The target is the ferredoxin subunit of nitrite reductase and ring-hydroxylating dioxygenase from Pyrobaculum.

Target sequence: MKIKIRDLPEVAIVPIPELEAFVVRRGGEVYVYRDECPHAFCNFTTAGQLEGDHIVCTCHWCKFDLRTGASLTPELTAEPLRKISYRVEGEYIVFT

Starting antibody Fv, numbered sequentially along each chain: VH: QVQLQESGPGLVKPSETLSLTCTVSGFTGKPYLDHWVRQAPGKGLEWLGVIGSYGRTEYNTPFTSRLTISVDTSKNQFSLKLSSVTAADTAVYYCARSERSYIDHWGQGTLVTVSS VL: EIVLTQSPDFQSVTPKEKVTITCRASQSVKNFLHWYQQKPDQSPKLLIKHATELMSGIPSRFSGSGSGTDFTLTINSLEAEDAATYYCQQYLYEPLTFGQGTKLEIK

A model of the two together, with the target as the first chain:
Amino acid sequence: MKIKIRDLPEVAIVPIPELEAFVVRRGGEVYVYRDECPHAFCNFTTAGQLEGDHIVCTCHWCKFDLRTGASLTPELTAEPLRKISYRVEGEYIVFT
Amino acid sequence: QVQLQESGPGLVKPSETLSLTCTVSGFTGKPYLDHWVRQAPGKGLEWLGVIGSYGRTEYNTPFTSRLTISVDTSKNQFSLKLSSVTAADTAVYYCARSERSYIDHWGQGTLVTVSS
Amino acid sequence: EIVLTQSPDFQSVTPKEKVTITCRASQSVKNFLHWYQQKPDQSPKLLIKHATELMSGIPSRFSGSGSGTDFTLTINSLEAEDAATYYCQQYLYEPLTFGQGTKLEIK
């Protein structure tokens, strides 16, 4: 499965239902994570927000660093976002 | 108006499996989690577990070995199976839906009696 | 697990009196504490979310206060229709938990 990078909007949470994941394109970078908040099951594709360099789950306002996936609200959860493996081939993100 | 309705047998024999289905209708357009909650006669509310949109489940600790919650998105249904029941499992069973940390939609409840 | 302890377990009350029900959490749940009313033979009904936010259609005689570990549900002038069992509930942490309930009856 692959996704054309140019088809992704800037600074938006885009679902990848086939992988239970989402992708964010920002500043020439792409970030792909599992679409499930580590804290309490809410989905970023429906309850998530982007705030600067952070992605926020609005169910309990858990915050995560977009680039690293690290939790910025460790009192709620110390678990990071779960990264989805991919590679960039030309204009495409390719998933294995 | 989200509406939830429980269905299933009202009488279950000891040691057998209690099985219920919740049918969800109505429009919400918002993210949700689906729960089972029960209430023994004259007692308080007891949360059994939850299922998320991708089928991940969490069960209350006393039920982890006996409880299975599942979803059939093609039918807008989620279900409960509780194995090895005893008289202590006699209760009204509610299906419920939450969009956040609070439950804002409840089914009517269905009484399940475990008869010995 | 977060234990929610309500007080009192039961109260017999006269109409028009002020009723106060408390809920204490075993550790902070911030404002992720919610109140439900359950009348006999009915499903629970959400009254107040996030400790203080009155749900649409709920009479203004109901109010909630508190944060962290100590929460209060107040009925400022009790009406006969308020005879019910009241539960507090949290879901900041798993598992989701309810208080044991407070039953109000009319004298």

All structures and binding effects described here were computed, and none was measured.

The first mutant, light Leu92→Asn in CDR-L3, ranked far worse than the start. The leucine had rested against target His60 and Leu76 while its backbone hydrogen-bonded to target His39. With asparagine the complex could not be placed reliably, so the loss of side-chain packing is only a possible cause.

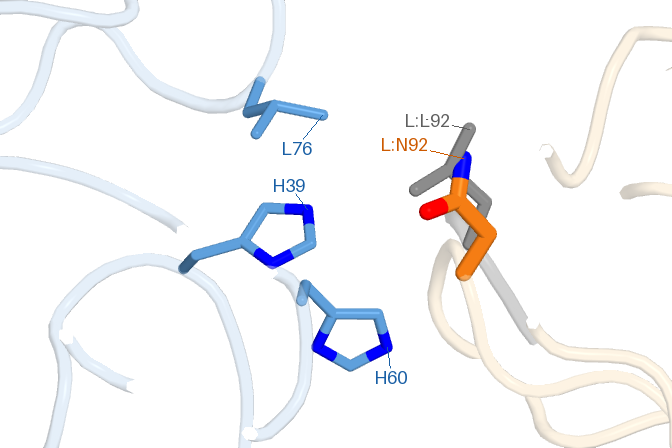
Light Leu92→Asn, with the old side chain in gray, the new one in orange, and target His39, His60 and Leu76 in blue. In every panel, a dashed line is a polar contact in that particular model; a bond that most other predictions lack is treated as absent in the text.

With light Leu92→Tyr, predicted binding was weaker than for the start. Again no dependable pose emerged. The larger ring may have fitted poorly where leucine met target His60 and Leu76.

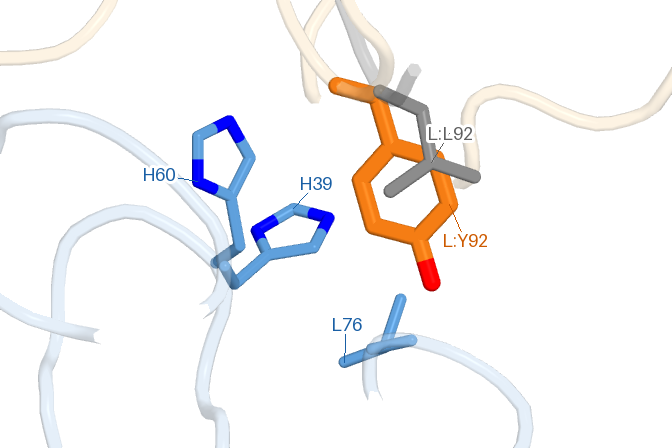
Light Leu92→Tyr beside target His39, His60 and Leu76.

Pairing heavy Thr57→Leu in CDR-H2 with light Phe32→Leu in CDR-L1 had a strongly negative predicted effect. The threonine had only grazed target Phe41, whereas the phenylalanine had packed against target His60. That makes the lost ring the likelier cause, but the swaps were not separated and the mutant's pose was uncertain.

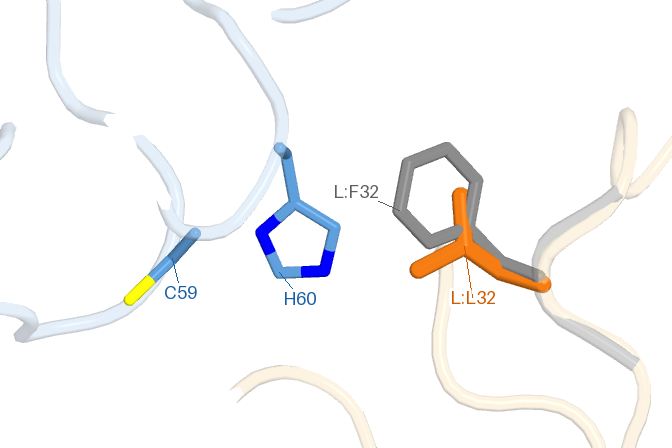
Light Phe32→Leu, overlaid on the earlier design's pose, with target Cys59 and His60.

Heavy Leu33→Asn in CDR-H1 was predicted to be beneficial and became the best design so far. Like leucine, asparagine lay against target Phe41, but it also hydrogen-bonded to that residue's backbone. Giving the backbone a polar partner probably outweighed the loss of packing between heavy Arg56 and target Glu36.

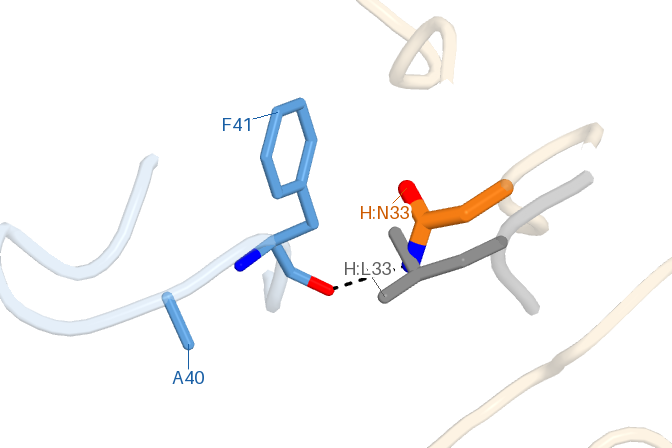
Heavy Leu33→Asn with target Ala40 and Phe41.

The next mutant combined heavy Asn33→Leu with light Lys30→Arg in CDR-L1, and computed binding went down. The arginine reached the backbone of target His60, and heavy Arg56 regained its packing on target Glu36, but the bond to the target Phe41 backbone was gone. This agreed with the earlier single swap, and heavy Asn33 was kept.

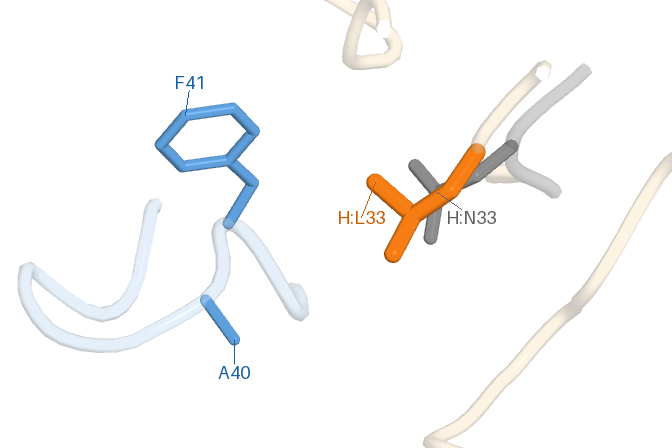
Heavy Asn33→Leu with target Ala40 and Phe41.

Heavy Tyr54→Leu in CDR-H2 made predicted binding much weaker. The tyrosine had lain across target Glu20, Asp35 and Glu36 and hydrogen-bonded to Asp35. The mutant gave no trustworthy pose, but leucine, with neither a flat ring nor a hydroxyl, plausibly suited this acidic patch poorly.

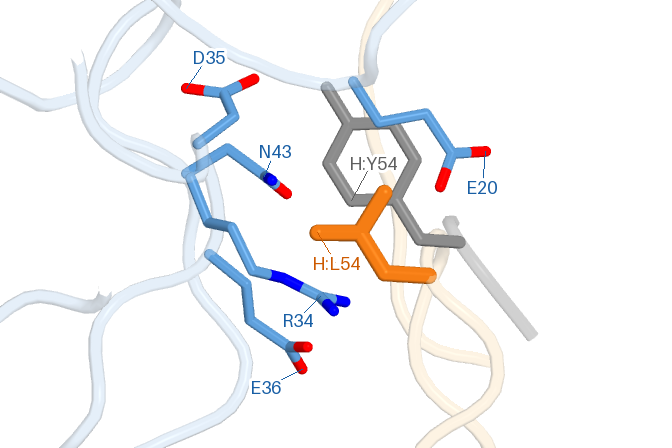
Heavy Tyr54→Leu among target Glu20, Arg34, Asp35, Glu36 and Asn43.

Light Leu92→Gln was predicted to be neutral and was not adopted. The backbone bond to target His39 disappeared, and glutamine only brushed target His39, His60 and Leu76. Elsewhere, heavy Glu99 replaced heavy Pro31 against target Thr46. These contacts do not clearly explain why the looser fit cost nothing.

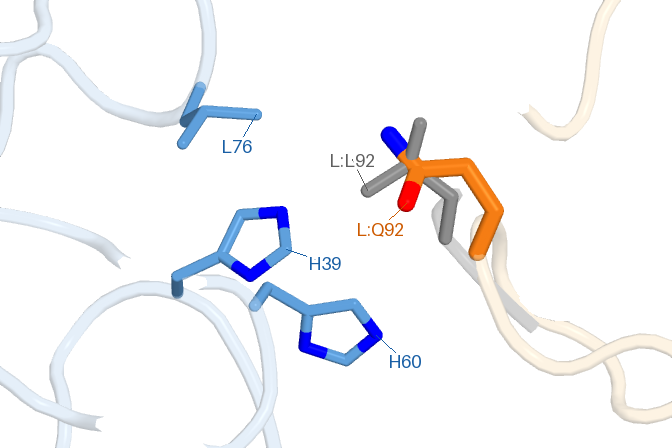
Light Leu92→Gln near target His39, His60 and Leu76.

With light Tyr91→Asp in CDR-L3, computed binding went up sharply, and the swap joined heavy Asn33 in the best design so far. Tyrosine had held target His60 through a backbone hydrogen bond. Aspartate kept that bond and added one from its side chain. A carboxylate is a good acceptor for a histidine ring NH, which likely accounts for the gain.

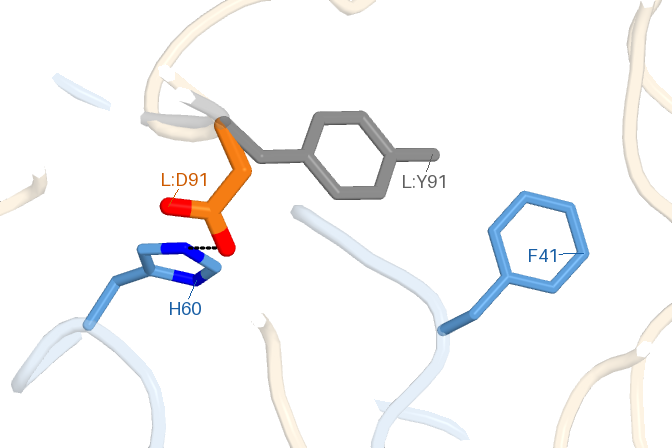
Light Tyr91→Asp with target Phe41 and His60.

Heavy Glu58→Tyr in CDR-H2 ranked about level with that design and was left out. Both side chains leaned on target Phe41, suggesting that this contact did not depend on a negative charge.

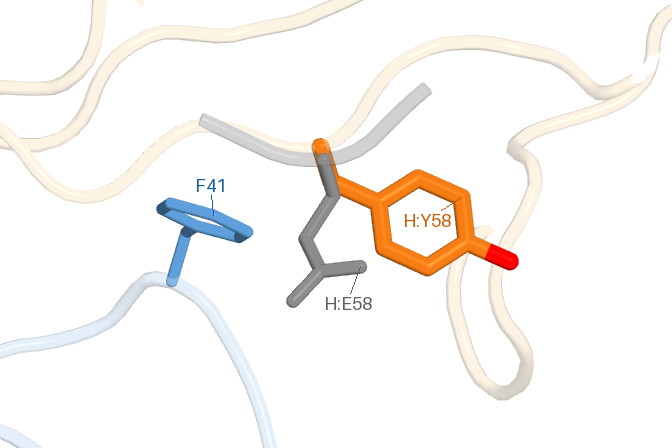
Heavy Glu58→Tyr beside target Phe41.

For heavy Arg100→Gln in CDR-H3 together with light Lys30→Gly, the predicted effect was negative. Arginine had hydrogen-bonded to both the backbone and side chain of target Thr58 and packed against target Cys59, while glutamine kept only a faint touch on Cys59. Glycine gave up the lysine's marginal contact with target Glu75 and Leu76. The heavy chain's loss looks more substantial, though neither swap was tested alone.

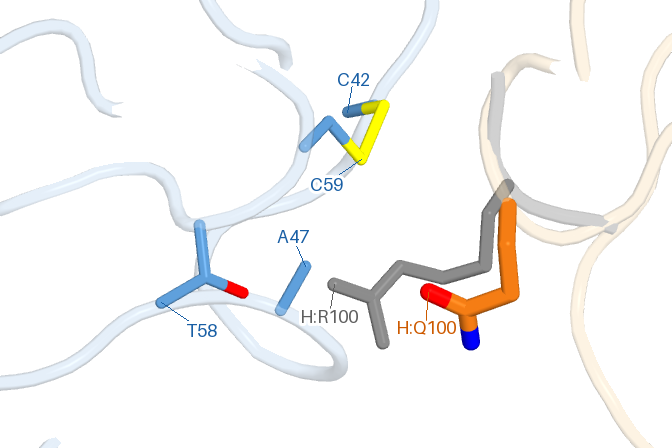
Heavy Arg100→Gln with target Cys42, Ala47, Thr58 and Cys59.

A mutant carrying heavy Arg56→Gly in CDR-H2 and heavy Arg100→Thr ranked worse. Glycine made a backbone hydrogen bond to target Glu36, in place of a salt bridge to that residue and packing on target Phe41. Threonine lost the bonds to target Thr58. Nearby, heavy Asn33 shifted its bond from the backbone of target Phe41 to that of Ala40, and heavy Ser53 let go of target Asn43, so the cost cannot be pinned on one change.

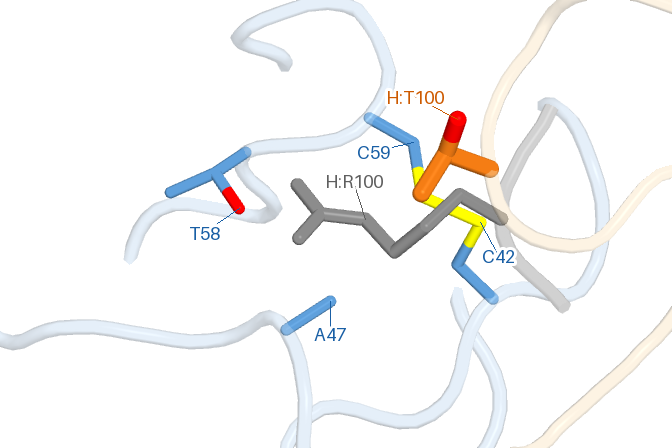
Heavy Arg100→Thr with target Cys42, Ala47, Thr58 and Cys59.

Light Glu94→Leu in CDR-L3 was predicted to be deleterious. Glutamate had skimmed target Phe41, and leucine just reached target His39. The cause may have been indirect: heavy Asn33 lost its bond to the target Phe41 backbone, although heavy Arg56 gained contacts with target Glu36 and Pro38.

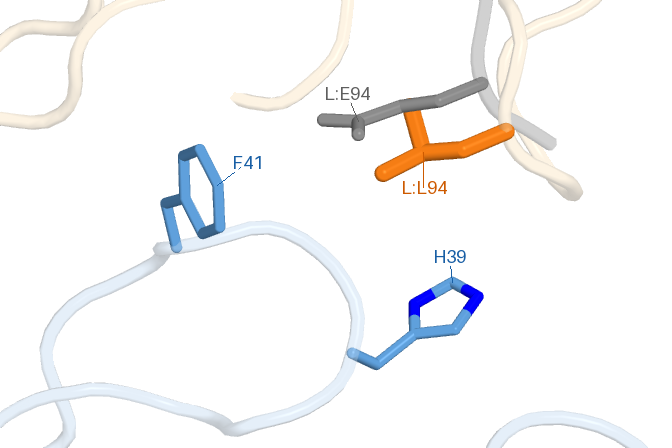
Light Glu94→Leu near target His39 and Phe41.

Heavy Gly52→Ser in CDR-H2 left computed binding about unchanged, so glycine stayed. Where glycine had hardly met target Phe41, serine packed against it and hydrogen-bonded to target Glu36. Those gains may have been offset by lost bonds from heavy Ser53 to target Asn43 and from heavy Arg100 to the target Thr58 backbone.

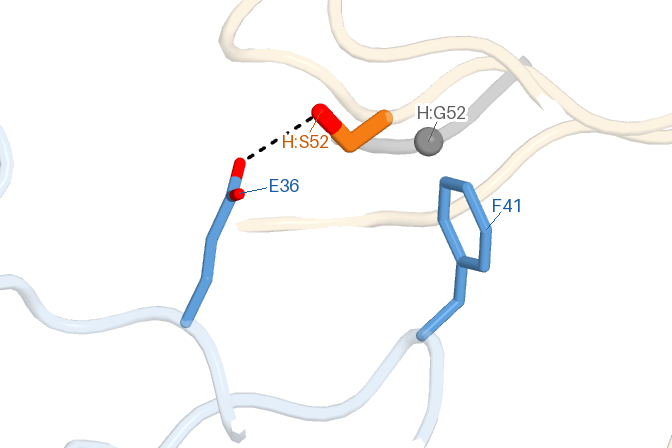
Heavy Gly52→Ser with target Glu36 and Phe41.

Predicted binding was weaker with light Leu92→Phe. The ring packed against target His39, His60 and Leu76, but the backbone bond to His39 was lost. Glutamine had lost that bond without penalty in an earlier background, so aromatic bulk seems the better explanation, and it also fits the tyrosine result.

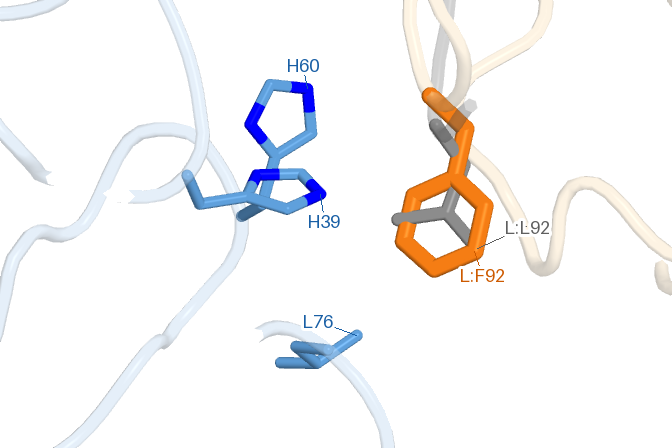
Light Leu92→Phe beside target His39, His60 and Leu76.

Light Lys30→Tyr had a neutral predicted effect and was not retained. Lysine had been at the edge of contact with target Glu75 and Leu76, and tyrosine only grazed Glu75. Neighbouring contacts shifted, with light Phe32 reaching target Trp61, but the position itself appeared peripheral.

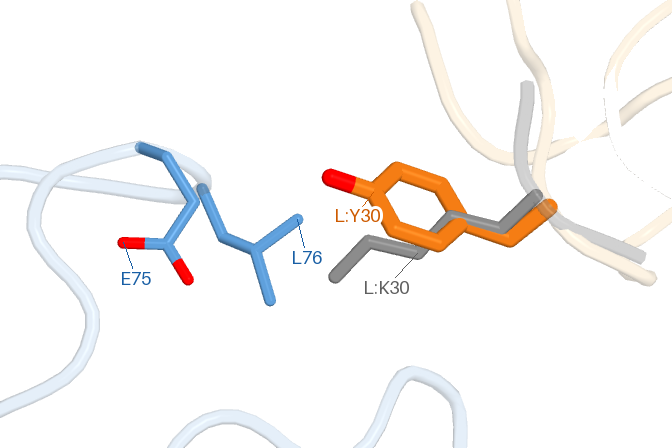
Light Lys30→Tyr near target Glu75 and Leu76.

When heavy Arg100→Leu was combined with light Glu94→Leu, computed binding went down. Heavy Leu100 still lay against target Cys59 but could not bond to target Thr58, and light Leu94 now packed against target Phe41. The light swap had already ranked worse alone, so this says little about leucine at heavy position 100.

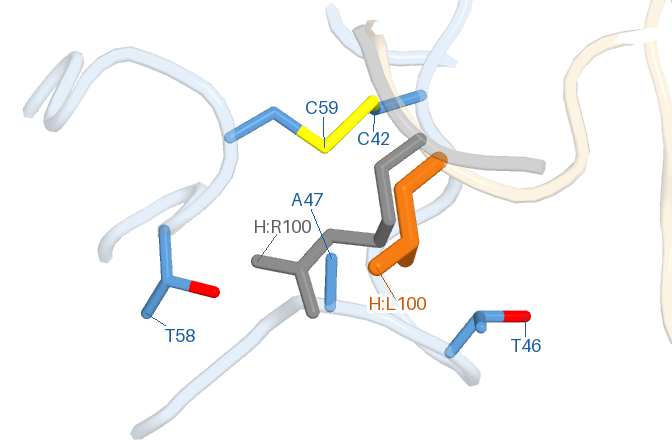
Heavy Arg100→Leu with target Cys42, Thr46, Ala47, Thr58 and Cys59.

Heavy Arg100→Phe ranked about the same as the best design so far and did not replace it. The ring gave up the bonds to target Thr58, kept contact with target Cys59 and spread onto Thr46 and Ala47 in a target helix. The new packing apparently made up for the lost hydrogen bonds.

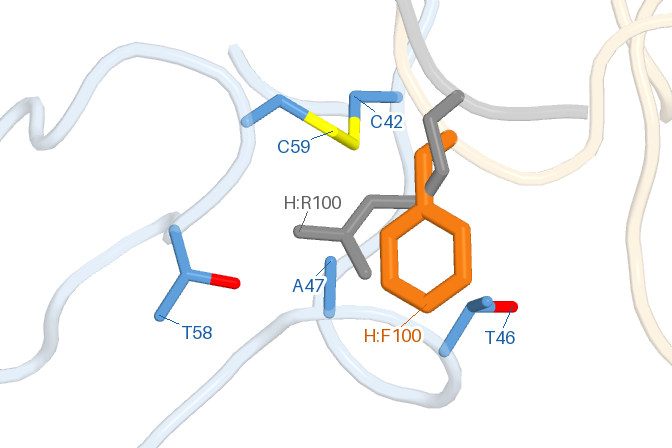
Heavy Arg100→Phe with target Cys42, Thr46, Ala47, Thr58 and Cys59.

Heavy Thr57→Trp with heavy Arg100→Tyr had a positive predicted effect, and both swaps were kept. Tryptophan, like threonine, scarcely touched target Phe41. Tyrosine traded the arginine's contacts with target Thr58 and Cys59 for packing on target Thr46 and Ala47. Heavy Pro31 now made a backbone bond to target Thr46 and rested on target Asn43, which gained a bond from heavy Asn33 while losing contact with heavy Ser53 and Tyr54. The contacts point toward the tyrosine and this rearrangement, but neither swap was isolated.

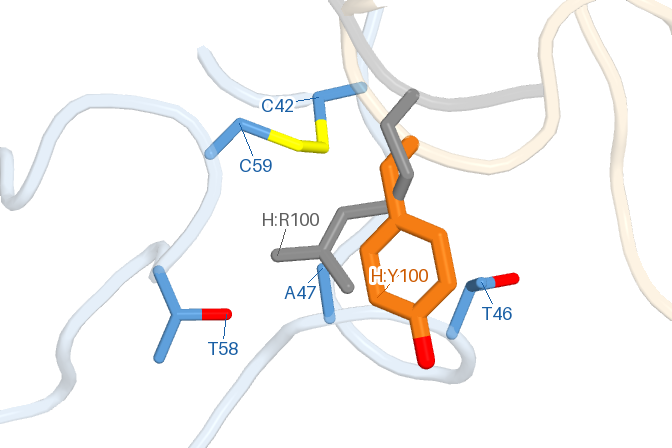
Heavy Arg100→Tyr with target Cys42, Thr46, Ala47, Thr58 and Cys59.

That mutant was the best overall, carrying heavy Leu33→Asn, Thr57→Trp and Arg100→Tyr along with light Tyr91→Asp. It ranked far better than the start, and its interface was predicted with confidence.

Final design: VH: QVQLQESGPGLVKPSETLSLTCTVSGFTGKPYNDHWVRQAPGKGLEWLGVIGSYGRWEYNTPFTSRLTISVDTSKNQFSLKLSSVTAADTAVYYCARSEYSYIDHWGQGTLVTVSS VL: EIVLTQSPDFQSVTPKEKVTITCRASQSVKNFLHWYQQKPDQSPKLLIKHATELMSGIPSRFSGSGSGTDFTLTINSLEAEDAATYYCQQDLYEPLTFGQGTKLEIK

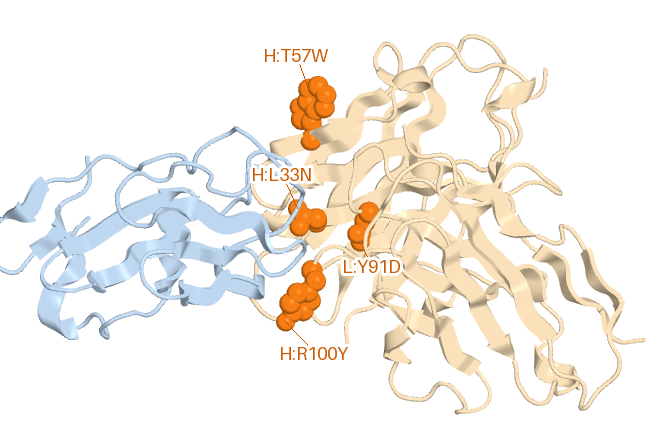
The whole final complex, with the target in pale blue, the binder in pale orange and the side chains that differ from the start as orange spheres.

Against this target, the predictions favor well-placed polar partners for the loops around target Phe41 and His60. The clearest cases were aspartate at light 91, bonding to the histidine, and asparagine at heavy 33, bonding to the phenylalanine's backbone. They also favor tyrosine at heavy 54 on the acidic patch around target Asp35. On the weaker evidence of paired swaps, they support keeping heavy Arg56 for its salt bridge to target Glu36 and light Phe32 against target His60.

At heavy 100, either arginine bonding to target Thr58 or an aromatic ring on target Thr46 and Ala47 served, and tyrosine ranked best when accompanied by heavy Trp57. Light 92 accepted leucine or glutamine, while heavy 52, heavy 58 and light 30 tolerated the single swaps tried without gaining from them. The predictions argue against asparagine or an aromatic ring at light 92, and against leucine in place of heavy Asn33, heavy Tyr54 or light Glu94.